# Side-chain swaps in a nanobody against a bacterial antibiotic biosynthesis monooxygenase

An isoleucine on one strand of the target, a bacterial antibiotic biosynthesis monooxygenase, plays two parts in this site. Its backbone hydrogen bonds to the starting nanobody's CDR3 loop, while its side chain meets three of that loop's aromatic residues. Neighbouring strand, loop and helix residues complete the surface.

Target sequence: MIVVAGEIDIDPAHRDGAVAAAVRMMEATRGEPGCISYAFSADLAEPGRFRIFEEWESQQALDAHFAAPHMAAFQRAVAGFGVRRIAIQRYEVSSVGPVR

Starting nanobody: EVQLVESGGGVVQPGGSLRLSCAASGFTFSYSAMYWYRQAAGIERELIAAIAGDGDTLYVDSVKGRFTISRDNSENTMYLQMNSLRAEDTGLYYCARSPWWLIFAPAIRLDFLSWGQGTLVTVSS

Nothing here is measured in a lab: the structures are predicted, and each effect is judged from the computed interface. Residues are numbered sequentially along each chain, without an antibody numbering scheme.

1. The first variant swaps F to Y at position 112 in CDR3, where the phenylalanine rests against target I86 and I88. The swap is predicted to be deleterious relative to the starting design. No reliable binding pose emerges, but the added hydroxyl may be poorly suited to two nonpolar neighbours.

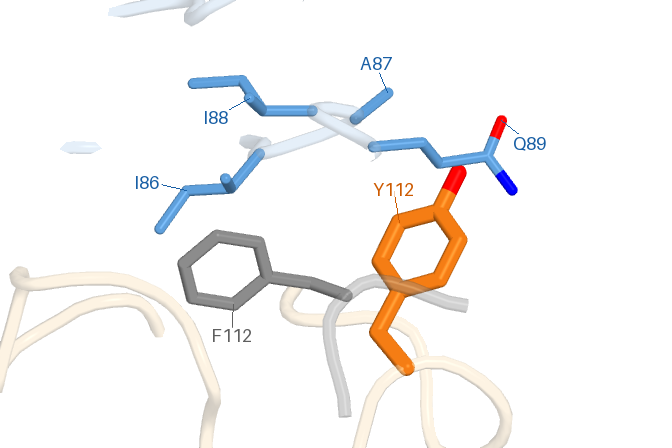
F to Y at position 112 beside target I86, A87, I88 and Q89, with the old side chain gray, the new one orange and target residues blue. Only one of the repeated predictions is pictured each time, with dashes for its possible hydrogen bonds; only those that persist from model to model count as bonds in the text.

2. Two CDR3 swaps come together: W to Y at position 101 and F to H at position 104. W101 touches target A72 and makes a backbone hydrogen bond to Q75, while F104 sits among target Q75, V78, A79, V83 and I86. The pair is predicted to be strongly deleterious and cannot be placed with confidence. A polar histidine in that largely hydrophobic pocket is a plausible cause, though either swap could contribute.

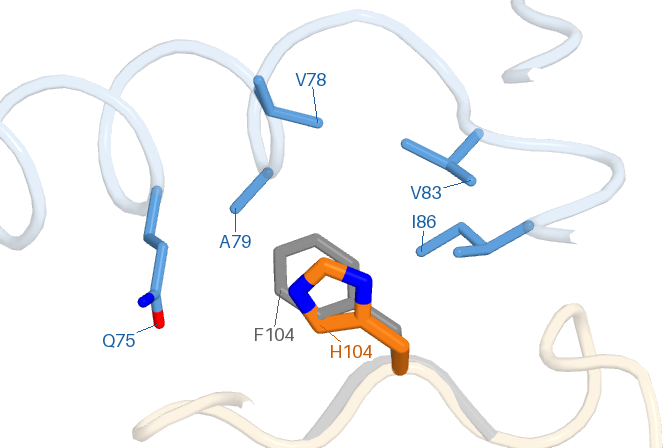
F to H at position 104, overlaid on the earlier pose, with target Q75, V78, A79, V83 and I86.

3. This variant combines F to L at position 104, in the same pocket, with A to V at position 107. The CDR3 alanine contacts target V83 and R84 and pairs its backbone with that of I86. The predicted effect is deleterious, with the new contacts uncertain. Leucine may underfill the pocket, or the branched valine may disturb the backbone pairing.

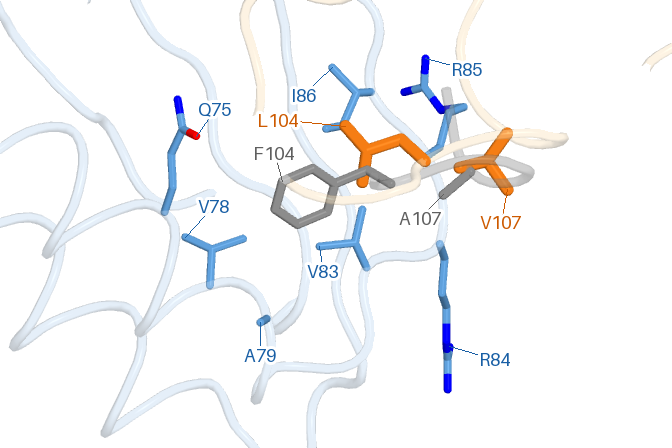
F to L at position 104 and A to V at position 107, with target Q75, V78, A79 and V83 through I86.

4. Next come A to S at position 107, beside target V83 and R84, and D to E at position 111, where the CDR3 aspartate touches target Q89. Together they are predicted to be highly deleterious. There is no dependable pose to inspect, so the cost could lie in serine's polarity, glutamate's extra length, or both.

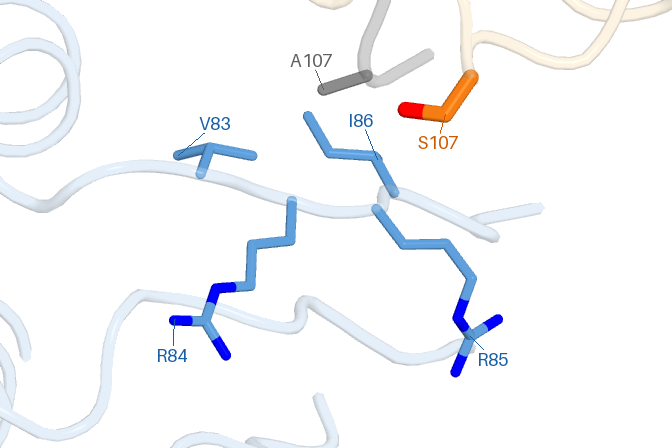
A to S at position 107, with target V83, R84, R85 and I86.

5. A single swap, A to L at position 107, enlarges the side chain facing target V83 and R84. It is predicted to be strongly deleterious, and the binding geometry is unresolved. The two backbones approach closely enough here to hydrogen bond, which probably leaves too little room for leucine.

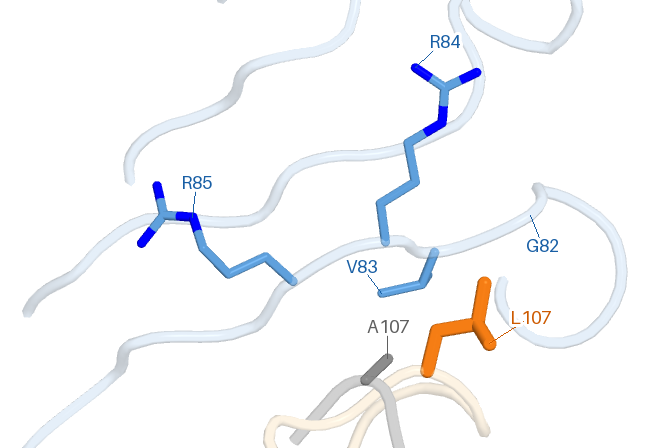
A to L at position 107, with target G82, V83, R84 and R85.

6. D to E at position 111 now appears alone, lengthening the side chain next to target Q89. The prediction is deleterious, with no trustworthy pose. Since the charge is unchanged, reach or loop shape may be responsible. The loss is smaller than in variant 4, suggesting that the serine there carries its own cost.

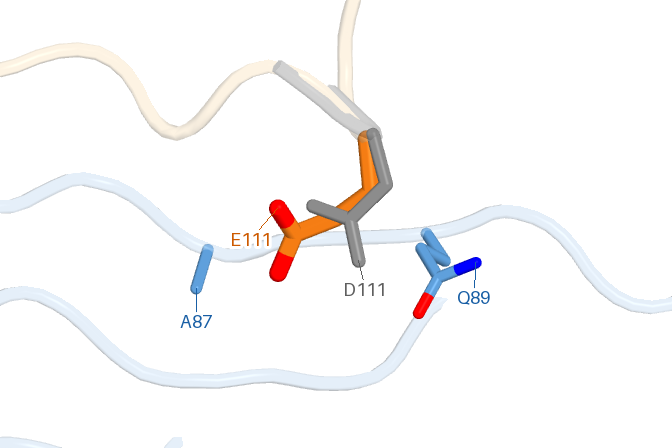
D to E at position 111, overlaid on the earlier pose, with target A87 and Q89.

7. Near the start of CDR3, P to E at position 99 replaces a proline that leans on target F66. This is predicted to be deleterious. The new contacts are unknown, but a charged carboxylate is likely a poor partner for the face of a phenyl ring.

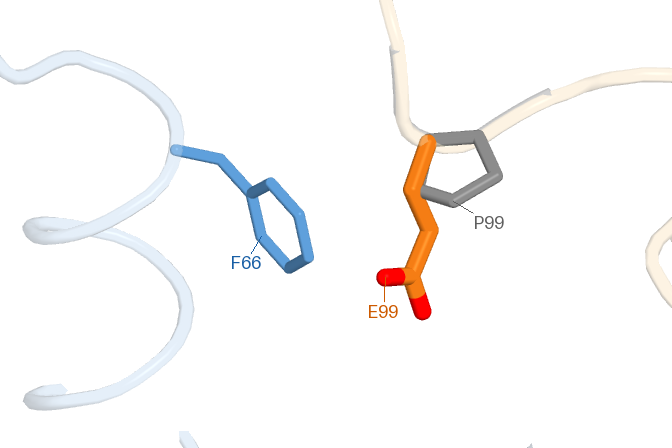
P to E at position 99, overlaid on the earlier pose, with target F66.

8. F to V at position 112 removes the ring lying against target I86 and I88. A deleterious effect is predicted, and the nanobody's placement is uncertain. Valine is nonpolar but may be too short to span both isoleucines. Taken with the tyrosine variant, this suggests that both size and polarity matter here.

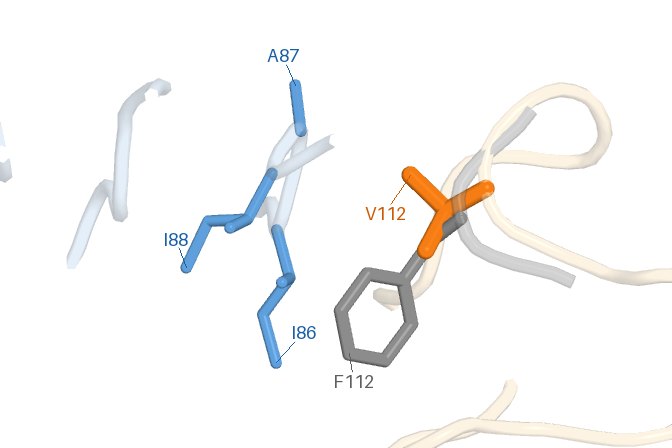
F to V at position 112, with target I86, A87 and I88.

9. F to L at position 104 is made by itself, in the pocket lined by target Q75, V78, A79, V83 and I86. It is predicted to be deleterious, so this swap could account for the loss in variant 3. Although no firm pose confirms it, leucine probably covers less of the pocket than the broad ring does.

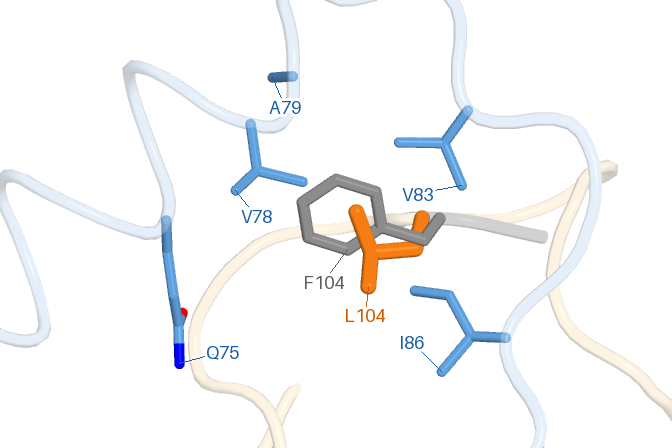
F to L at position 104, with target Q75, V78, A79, V83 and I86.

10. The same pocket swap, F to L at position 104, is joined by A to G at position 107, which removes the methyl group beside target V83 and R84. The combination is predicted to be deleterious and yields no reliable contacts. It fares much like leucine alone, so glycine offers no evident rescue and its own effect remains unclear.

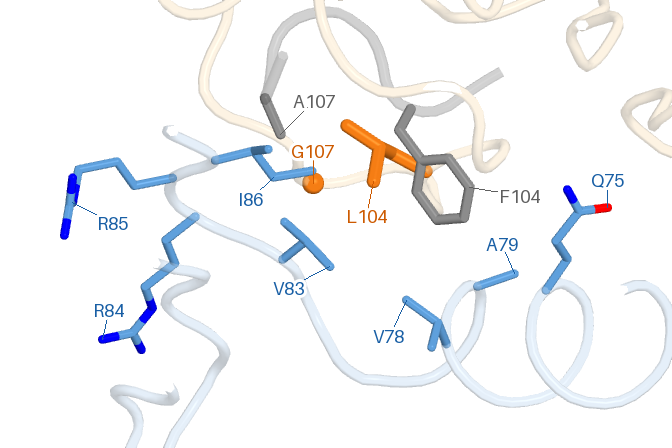
F to L at position 104 and A to G at position 107, with target Q75, V78, A79 and V83 through I86.

11. This variant pairs L to Y at position 102 with F to L at position 112. In CDR3, L102 lies along target Q75 and R76 and makes a backbone hydrogen bond to Q75, while F112 covers target I86 and I88. The result is predicted to be severely deleterious, without a settled pose. Tyrosine may crowd the helix while leucine covers less of the strand, but their effects cannot be separated.

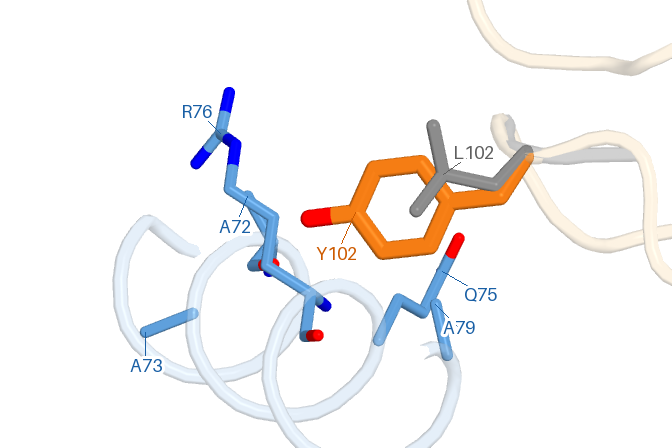
L to Y at position 102, overlaid on the earlier pose, with target A72, A73, Q75, R76 and A79.

12. L to F at position 102 changes only the residue against target Q75 and R76. This swap is predicted to be deleterious, leaving the starting nanobody as the best design so far. The contacts are uncertain, but even without a hydroxyl, a rigid ring seems to fit this helix less well than leucine.

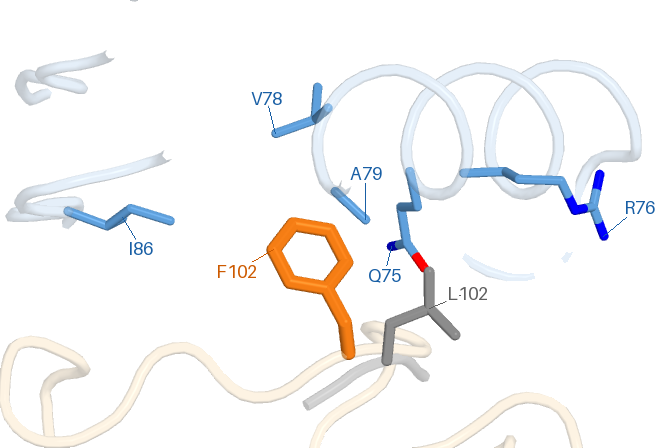
L to F at position 102, with target Q75, R76, V78, A79 and I86.

13. R to G at position 109 removes a CDR3 side chain that touches target A87 and lies near R85, at a residue whose backbone bonds to target I86. The swap is predicted to be beneficial, and this variant becomes the best design so far. Glycine keeps the backbone bond and gives up the A87 contact. Elsewhere, binder A107 gains contact with target R85, and binder W101 leaves target A72. Relief of repulsion between two positively charged arginines is the likely explanation.

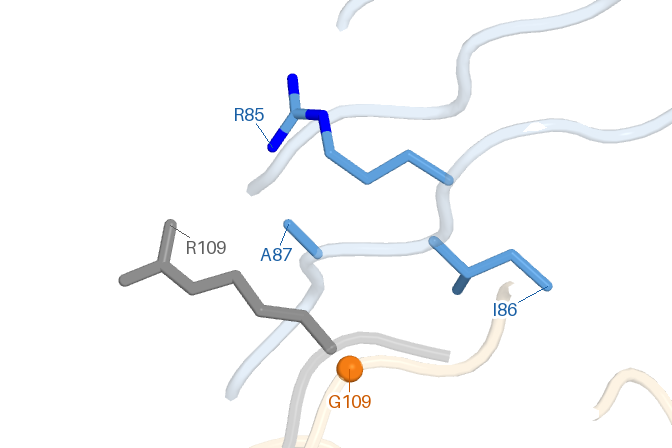
R to G at position 109, with target R85, I86 and A87.

14. With G109 in place, the next swaps are P to V at position 99 and W to F at position 101. P99 touches target F66, while W101 now rests on target R76 and makes two hydrogen bonds to Q75, one through the backbone. The pair is predicted to be beneficial, and both swaps are carried forward. V99 still meets F66, and F101 keeps only the backbone bond. Binder I108 gains target I86 and binder F112 gains target A87 and Q89, while binder A107 and D111 lose target R84 and Q89, respectively. The loop may settle better along the strand, though neither swap can be credited alone.

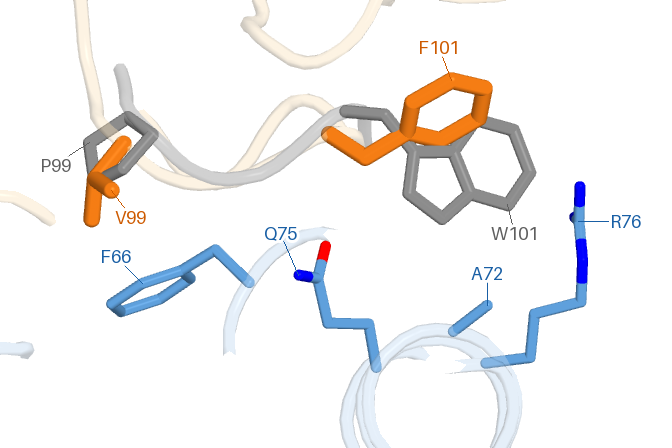
W to F at position 101 and P to V at position 99, with target F66, A72, Q75 and R76.

15. V to M at position 99, facing target F66, is combined with L to F at position 102, facing target Q75 and R76. Against the best design so far, the predicted effect is strongly deleterious. M99 reaches target I88 as well as F66, and binder A107 regains target R84. However, F102 loses the backbone hydrogen bond to target Q75 despite touching the same residues, and binder F104 also loses contact with Q75. The new ring may push the loop off the helix, consistent with variant 12, although methionine could share the blame.

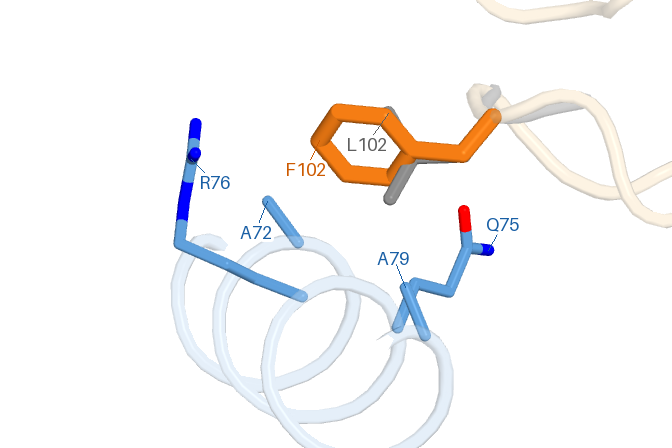
L to F at position 102, with target A72, Q75, R76 and A79.

16. I to T at position 108 alters a CDR3 residue that now nestles against target I86. It is predicted to be strongly deleterious, so isoleucine stays. No convincing pose results, but threonine is smaller and more polar, and it probably weakens the hydrophobic cluster around I86.

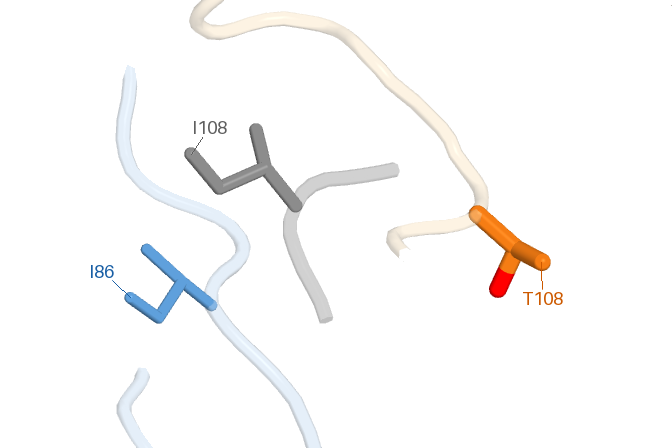
I to T at position 108, overlaid on the earlier pose, with target I86.

17. In CDR1, Y to N at position 31 replaces a ring that sits on target A67. The change is predicted to be beneficial and is kept. Asparagine only grazes A67, so the contacts do not explain the gain.

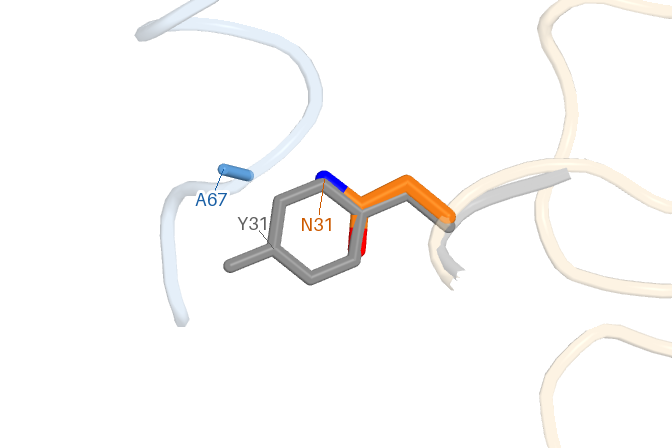
Y to N at position 31, with target A67.

Variant 17 is the best design overall, carrying N31, V99, F101 and G109. It is predicted to be far better than the starting nanobody, with an interface modelled at moderate confidence.

Final nanobody: EVQLVESGGGVVQPGGSLRLSCAASGFTFSNSAMYWYRQAAGIERELIAAIAGDGDTLYVDSVKGRFTISRDNSENTMYLQMNSLRAEDTGLYYCARSVWFLIFAPAIGLDFLSWGQGTLVTVSS

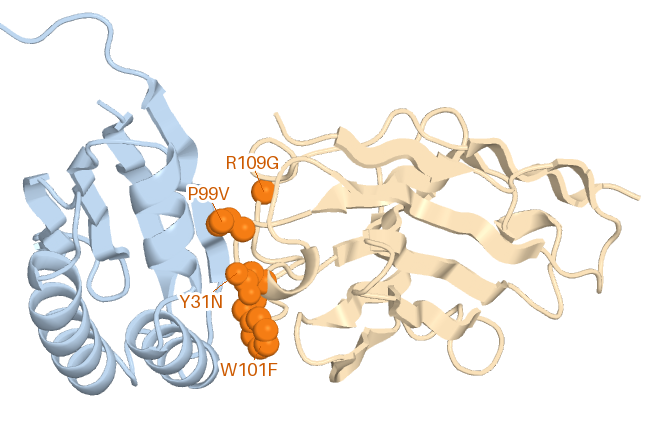
The whole final complex, with the target pale blue, the nanobody pale orange and the side chains that differ from the start as orange spheres.

Against this target, the predictions favor a CDR3 that pairs with the strand and covers the nonpolar surface beside it. Binder positions 107 and 109 supply the backbone bonds to target I86 and do best, among the residues tried, as alanine and glycine. Around them, the predictions prefer phenylalanine at 104 in the pocket between helix and strand, isoleucine at 108 against target I86, and phenylalanine at 112 over target A87 through Q89. Binder W100 also touches target Q75 and I86, but is never varied.

On the helical side, the favored design has leucine at 102, preserving the backbone bond to target Q75, and valine at 99 against target F66 together with phenylalanine at 101. Position 31 needs no large ring. The predictions argue against smaller or more polar side chains at 104, 108 and 112, an aromatic ring at 102, leucine's bulk at 107, glutamate at 99 or 111, and a positive charge next to target R85.